The target is a DUF3231 family protein from Priestia megaterium, or possibly a single domain of it. Its binding site is a mostly helical surface where hydrophobic side chains lie among charged and polar ones.

Target sequence: MPDVGKALKNIIQSFVDKEPKSPLHVGEVMSCWSYLSELADEQVHSEAGINSTTDPELRQAFHEAVEMFKSQKERMIAFMLSEGVPIPPLSESKPQSNPNDVPLGVKLMDDELANSLNIKMVILITYCANAIIQSTRNDICHSILVHKHKHF

Starting design, an 81-residue minibinder: GSRDRDDDDDDDDDDEDIRKEAIKAAKALMKAYDEGFDAFLELLASPDPEEAEELRKEAAKEVAKALSKLREIFLELLVAA

Predicted complex (target, then binder):
């Protein structure tokens, strides 16, 4: 298999030359873009939860969620900018409002809000697992392992 | 045919307890997820292949903890139902 030997040599040579880390692959850029957009949406949904719930314990959990999503969003933005990746349009933060003024047709009850927060965490944990699996920018074995498996 | 559900959690006093457990579960999942996100971002920002391999192992470990916590919470909800 002469093509395998040539590919391996090229990979080793890039490490010997101590090149800077490779730029993000287009799939990684799309993943960052989607993840950042999701974080911004989750922040807004959590702010709506604060504005809708009358349960102080649930409101505190939504405040914690908002702070977490804000921090993750800011860190992802900083990373993307450092990599030269443009920032997509993001959902804007919602102003505070009185939970007692929410119209009945849009109001989610406190049990529904609590369940939705859990569902959001399930989705985000799963999303994070996929993002880790797809992160290959510095994986020297990626092309060699794929080639050895002979997936045809 | 209609879909009839046997509902064993028809206690009025238990509805608030179920919500308190859901809030507690959500906070535990948020903590586990946040640790997984931290590990993911460190992996993505890693400077070289040797560090990336160790960071990938750590990120996988943190996400596995989050998935294990998720499984515990789902099992508790199944028992409560």
């Amino acid at each position: 298999m002469p093509d395998v030997g040539k590919a391996l040599k090229n990979i080793i040579q890039s490490f010997v030359d101590k090149e800077p880390k490779s730029p993000l692959h287009v799939g990684e850029v799309m993943s960052c873009w989607s993840y950042l957009s999701e974080l911004a949406d989750e922040q807004v949904h959590s702010e709506a939860g604060i504005n809708s719930t009358t349960d102080p314990e649930l409101r505190q959990a939504f405040h914690e969620a908002v702070e977490m999503f804000k921090s993750q969003k800011e860190r992802m933005i900083a990373f993307m900018l450092s990599e030269g990746v443009p920032i997509p349009p993001l959902s804007e933060s919602k102003p505070q409002s009185n939970p007692n003024d929410v119209p009945l047709g849009v109001k989610l009850m406190d049990d529904e809000l609590a369940n939705s927060l859990n569902i959001k965490m399930v989705i985000l944990i799963t999303y994070c697992a996929n993002a880790i699996i797809q992160s290959t920018r510095n994986d020297i074995c990626h092309s060699i392992l794929v080639h050895k498996h002979k997936h045809f | 045919g209609s879909r009839d559900r046997d509902d064993d959690d028809d206690d009025d006093d238990d509805d608030e307890d179920i919500r308190k457990e859901a809030i507690k579960a959500a906070k535990a999942l948020m903590k586990a997820y946040d640790e997984g996100f931290d590990a993911f971002l460190e992996l993505l920002a890693s400077p070289d292949p040797e560090e990336a391999e160790e960071l990938r192992k750590e990120a996988a470990k943190e996400v596995a903890k989050a998935l294990s916590k998720l499984r515990e919470i789902f099992l508790e909800l199944l028992v409560a139902a």

All structures and binding outcomes here come from computation, not measurement. Each round makes changes to the incumbent, the best design so far, and is judged against it. The binder meets the target through two helices.

## Round 1

What happens when binder helix 1 takes D15P and K20E?

Prediction: The pair is neutral. Position 15 only grazes target D111 either way. Position 20 trades a salt bridge with target E57 for a nearby like charge, so that bridge seems to contribute little. The starting design stays.

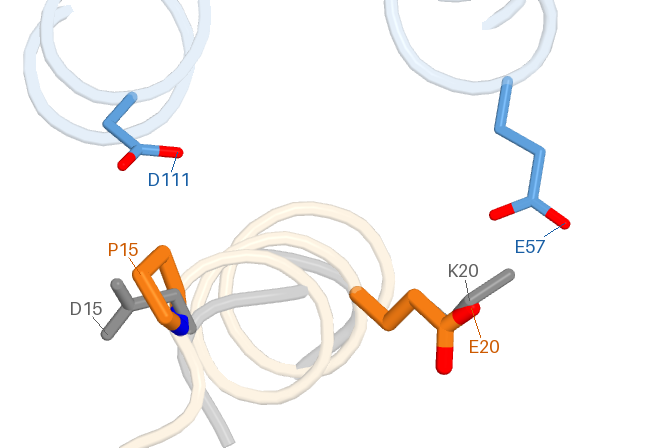
D15P and K20E near target E57 and D111, with old side chains gray, new ones orange and target residues blue. These views use one predicted model apiece and draw its polar contacts as dashes; the description keeps to bonds found in a majority of the models.

## Round 2

How do K20R and A22T fare in helix 1?

Prediction: The design ranks about the same. R20 forms salt bridges with target D55 as well as E57, while T22 keeps the backbone hydrogen bond to target N118 and adds packing on A114. The extra contacts bring no clear benefit, and neither change is kept.

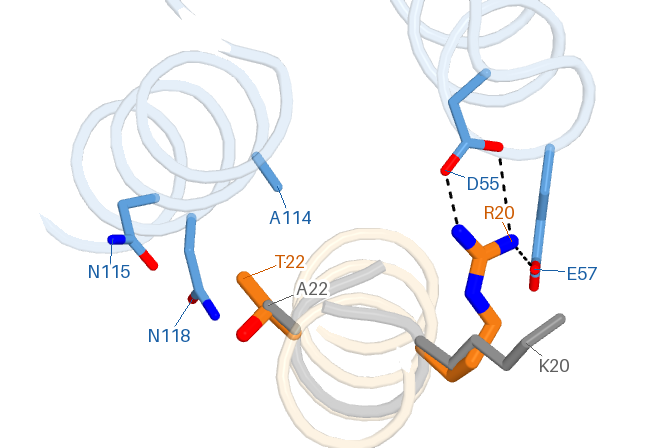
K20R and A22T with target D55, E57, A114 and N118.

## Round 3

What follows from R19K and Y33V, both in helix 1?

Prediction: The modelled interaction holds steady. K19 keeps the salt bridge to target D55 but lets go of D110 and D111. V33 gives up tyrosine's hydrogen bonds to target Y35 and Q72, yet packs against M68, M121, L124 and I125. That hydrophobic contact may suffice. The incumbent is unchanged.

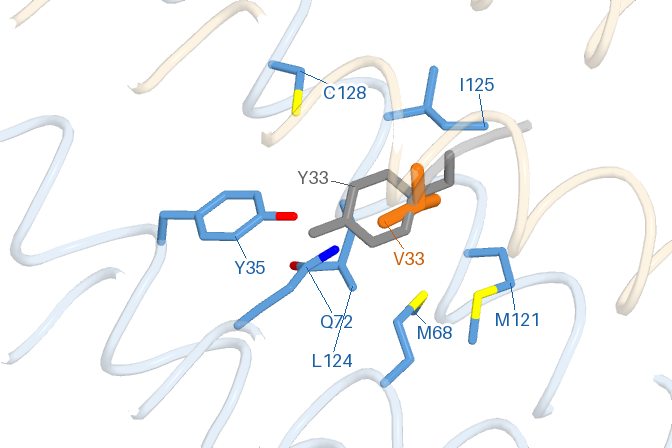
Y33V with target Y35, M68, Q72 and L124.

## Round 4

What does L29F do in helix 1?

Prediction: The modelled interface deteriorates. Leucine lies against target M121 and I125, and phenylalanine reaches V122 too. The contacts do not explain the decline, though a rigid ring may fit this patch less comfortably. L29 stays.

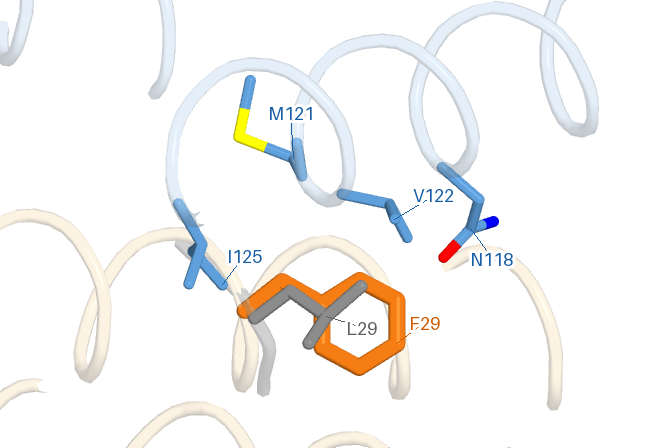
L29F with target M121, V122 and I125.

## Round 5

And Y33W in helix 1, with V63Y in helix 2?

Prediction: This design is expected to bind more weakly. W33 keeps a hydrogen bond to target Y35, loses the one to Q72 and reaches L39 and F69. Y63 extends from target A129 and I132 to I125 and C128. Meanwhile binder F37 leaves target L39, and binder F40 leaves target Y35. Crowding is plausible, but neither change can be blamed alone. Both are dropped.

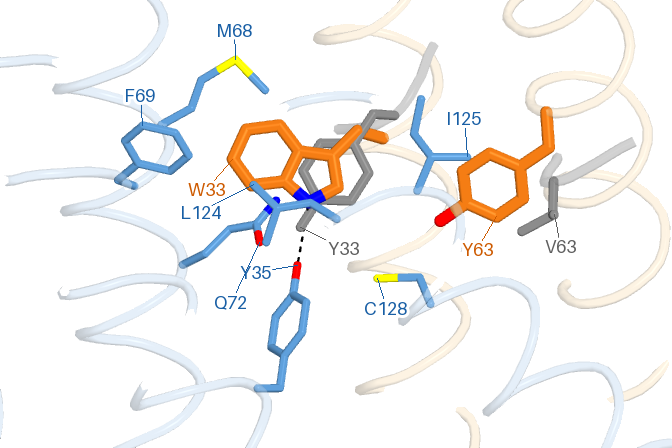
Y33W and V63Y with target Y35, F69, Q72 and I125.

## Round 6

How does helix 1 respond to I23Y?

Prediction: The modelled interaction gets much weaker. Isoleucine rests on target E57 and L58. Tyrosine retains both, touches A114 and hydrogen-bonds to D55. Despite these additions, the ring is probably too bulky for the space, and I23 remains.

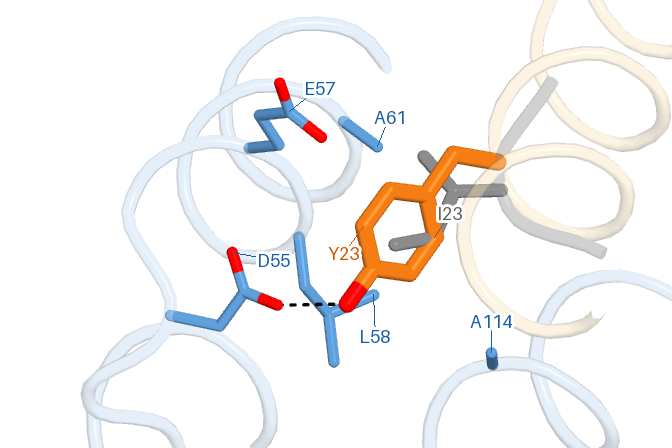
I23Y with target D55, E57, L58 and A114.

## Round 7

What about I23V at the same position?

Prediction: The change is neutral. Valine, one carbon smaller, still meets target E57 and L58, suggesting that a compact branched side chain is enough. It is not adopted.

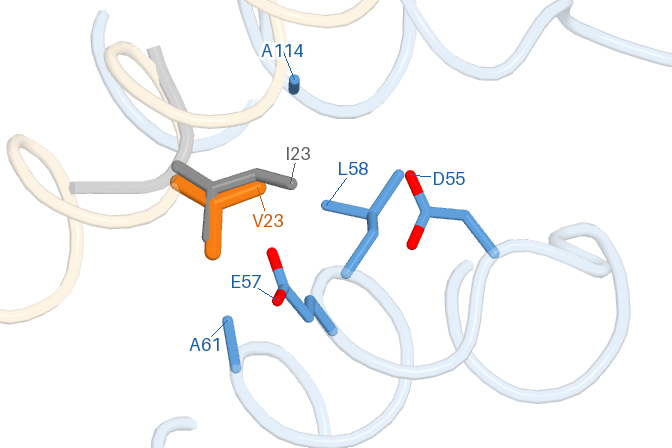
I23V with target E57 and L58.

## Round 8

What is the effect of L70F in helix 2?

Prediction: The ranking hardly moves. Both side chains sit against target V122, and the ring finds no new partner. The incumbent keeps leucine.

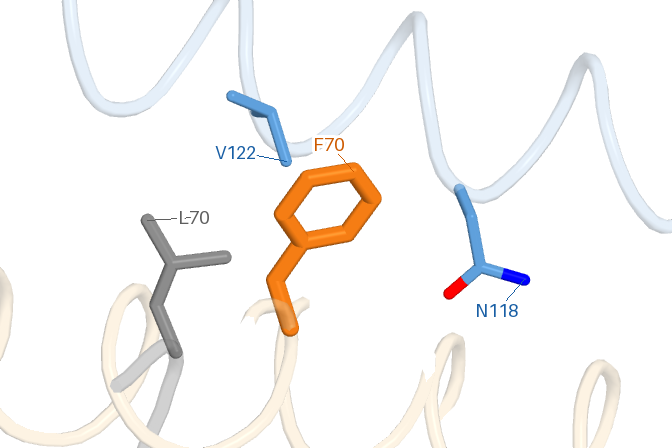
L70F with target N118 and V122.

## Round 9

What comes of S46T, in the loop between the binder's helices?

Prediction: The modelled interface is about as good as before. Serine only brushes target K21 and threonine makes no lasting contact, so little seems to be at stake. S46 stays.

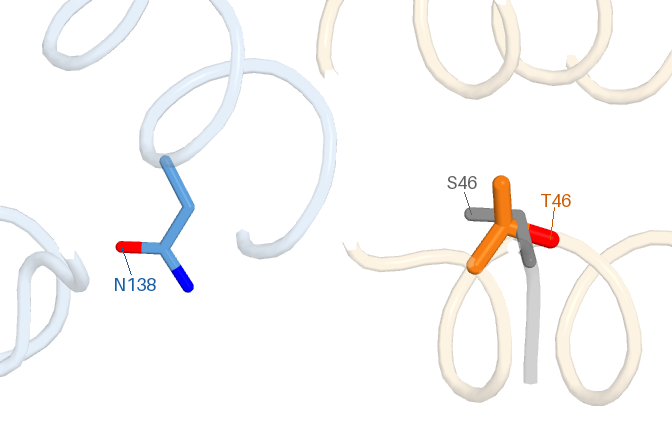
S46T with target N138.

## Round 10

How do P49G and A52N, early in helix 2, turn out?

Prediction: Together they are deleterious. Glycine loses proline's packing on target I140, while position 52 has no stable contact before or after. Binder L43 also slips off target S135. Lost packing and a more flexible backbone could be responsible, but the changes are not tested separately. Both are discarded.

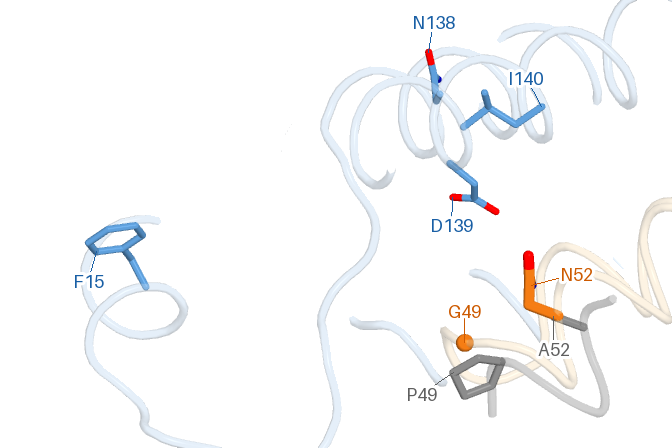
P49G and A52N with target N138, D139 and I140.

## Round 11

What does D34E do in helix 1?

Prediction: The design ranks level with the incumbent. The longer acid still touches target M68 but loses the hydrogen bond to Q72, which therefore appears dispensable. D34 is retained.

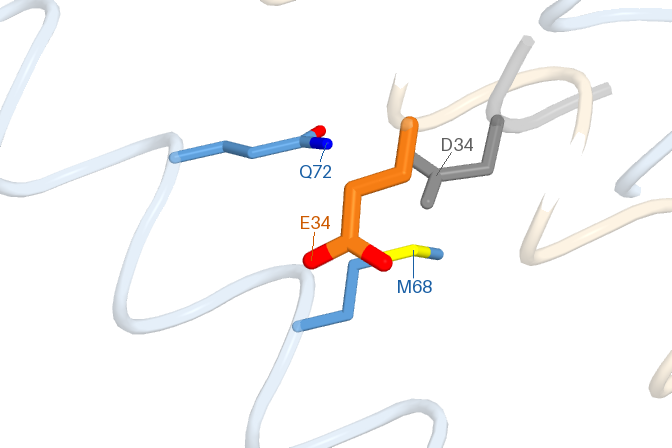
D34E with target M68 and Q72.

## Round 12

What happens with G36V in helix 1?

Prediction: The modelled interaction gets stronger. Glycine scarcely reaches target C128 and I132, whereas valine packs against C128. Binder M30 also picks up target A61. Valine probably fills a hydrophobic gap, and replacing glycine may steady the helix. This design becomes the incumbent.

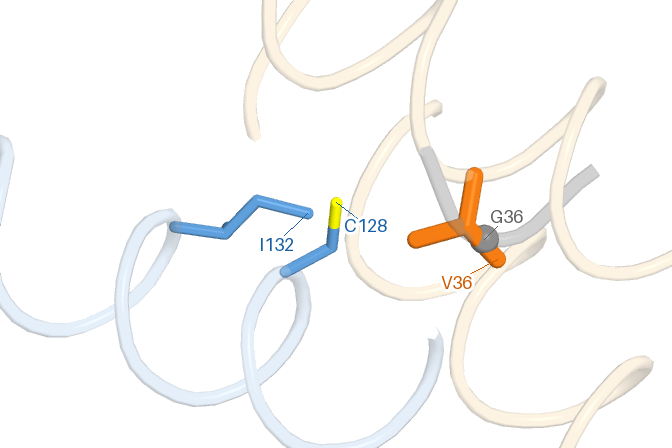
G36V with target C128 and I132.

## Round 13

With V36 in place, how do A22R and F40W fare in helix 1?

Prediction: The design is expected to bind more tightly. R22 simply keeps alanine's backbone hydrogen bond to target N118. W40 preserves phenylalanine's contacts with target Y35, A131 and I132, adds S31, M76 and C128, and hydrogen-bonds to S135. Binder L44 also gains a backbone hydrogen bond to target R137.

Tryptophan's broad ring and NH group would suit this partly polar pocket, but its share of the gain cannot be separated from arginine's. Both changes are carried forward.

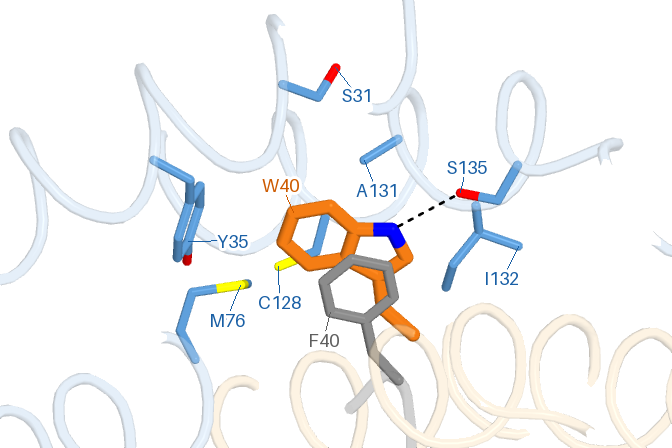
F40W with target S31, Y35, M76, I132 and S135.

## Round 14

What does Y33L do to this incumbent?

Prediction: It is neutral. Leucine forfeits the hydrogen bonds to target Y35 and Q72 but stays against M68, L124 and I125. As with valine in round 3, a smaller hydrophobic side chain appears adequate. Y33 stays.

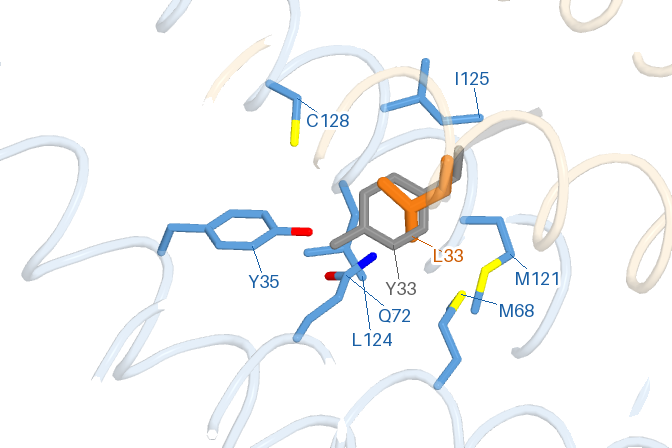
Y33L with target Y35, M68, Q72 and L124.

## Round 15

How does helix 2 take A59L?

Prediction: The design ranks far lower. Alanine nestles against target I132, but leucine holds no steady contact with the target. Binder W40 loses its hydrogen bond to target S135, and binder L44 loses its packing there. The larger side chain likely does not fit and disturbs its surroundings. A59 is kept.

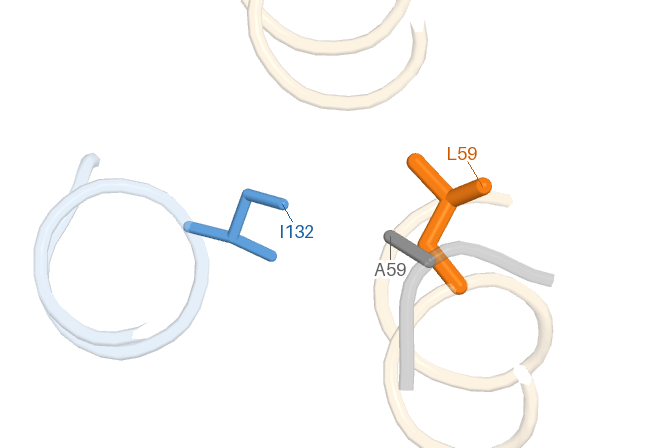
A59L with target I132.

## Round 16

What does I23V do now that V36, R22 and W40 are present?

Prediction: Modelled binding is again essentially unchanged. Valine covers target E57 and L58 as isoleucine does, and the incumbent stands.

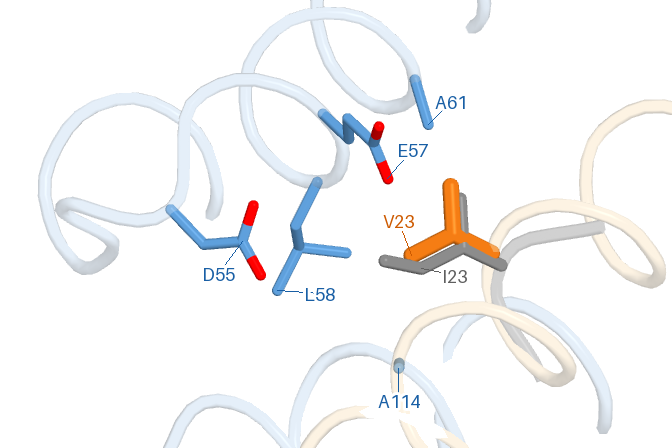
I23V beside target E57 and L58.

## Round 17

What follows from Y33F in helix 1?

Prediction: The modelled interface deteriorates. Phenylalanine keeps tyrosine's packing and adds target F69, but cannot form its hydrogen bonds to Y35 and Q72. That loss alone is an incomplete explanation, since leucine and valine lack those bonds too. Perhaps a large ring beside these polar groups pays off only when it carries the hydroxyl. Y33 is retained.

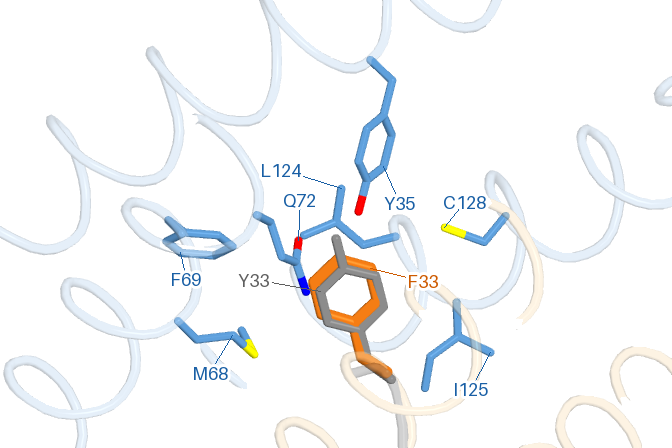
Y33F with target Y35, M68, F69 and Q72.

## The resulting design

The best design is that of round 13, carrying A22R, G36V and F40W. It ranks far higher than the start, and its interface is predicted with confidence.

Final sequence: GSRDRDDDDDDDDDDEDIRKERIKAAKALMKAYDEVFDAWLELLASPDPEEAEELRKEAAKEVAKALSKLREIFLELLVAA

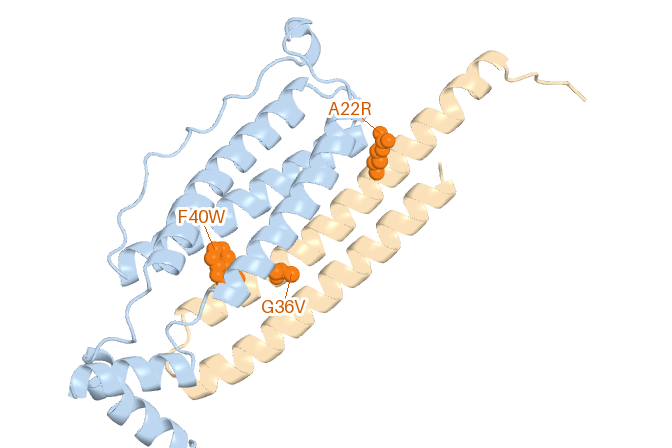
The final complex, with the target pale blue, the binder pale orange and side chains that differ from the start as orange spheres.

## What this target wants

The predictions favor a hydrophobic face on binder helix 1. Valine at 36, against target C128, is the one gain isolated to a single change. Tryptophan at 40, among target Y35, M76, I132 and S135, is favored in combination with R22. Binder M30, F37, L41 and L44 extend this face from target M68 to F79, though they are never varied.

Binder position 33 does well with tyrosine, which bonds to target Y35 and Q72, and it tolerates leucine or, alongside R19K, valine. Phenylalanine there ranks lower, as does tryptophan paired with V63Y.

Elsewhere the predictions favor modest side chains on the binder: isoleucine or valine at 23 against target L58, leucine at 29 against target M121, and alanine at 59 against target I132. The changes most to avoid are I23Y and A59L, followed by L29F and the pairing of P49G with A52N. The polar changes tried at binder positions 19, 20 and 34 make little difference, so snug hydrophobic fit appears to matter more here than added salt bridges.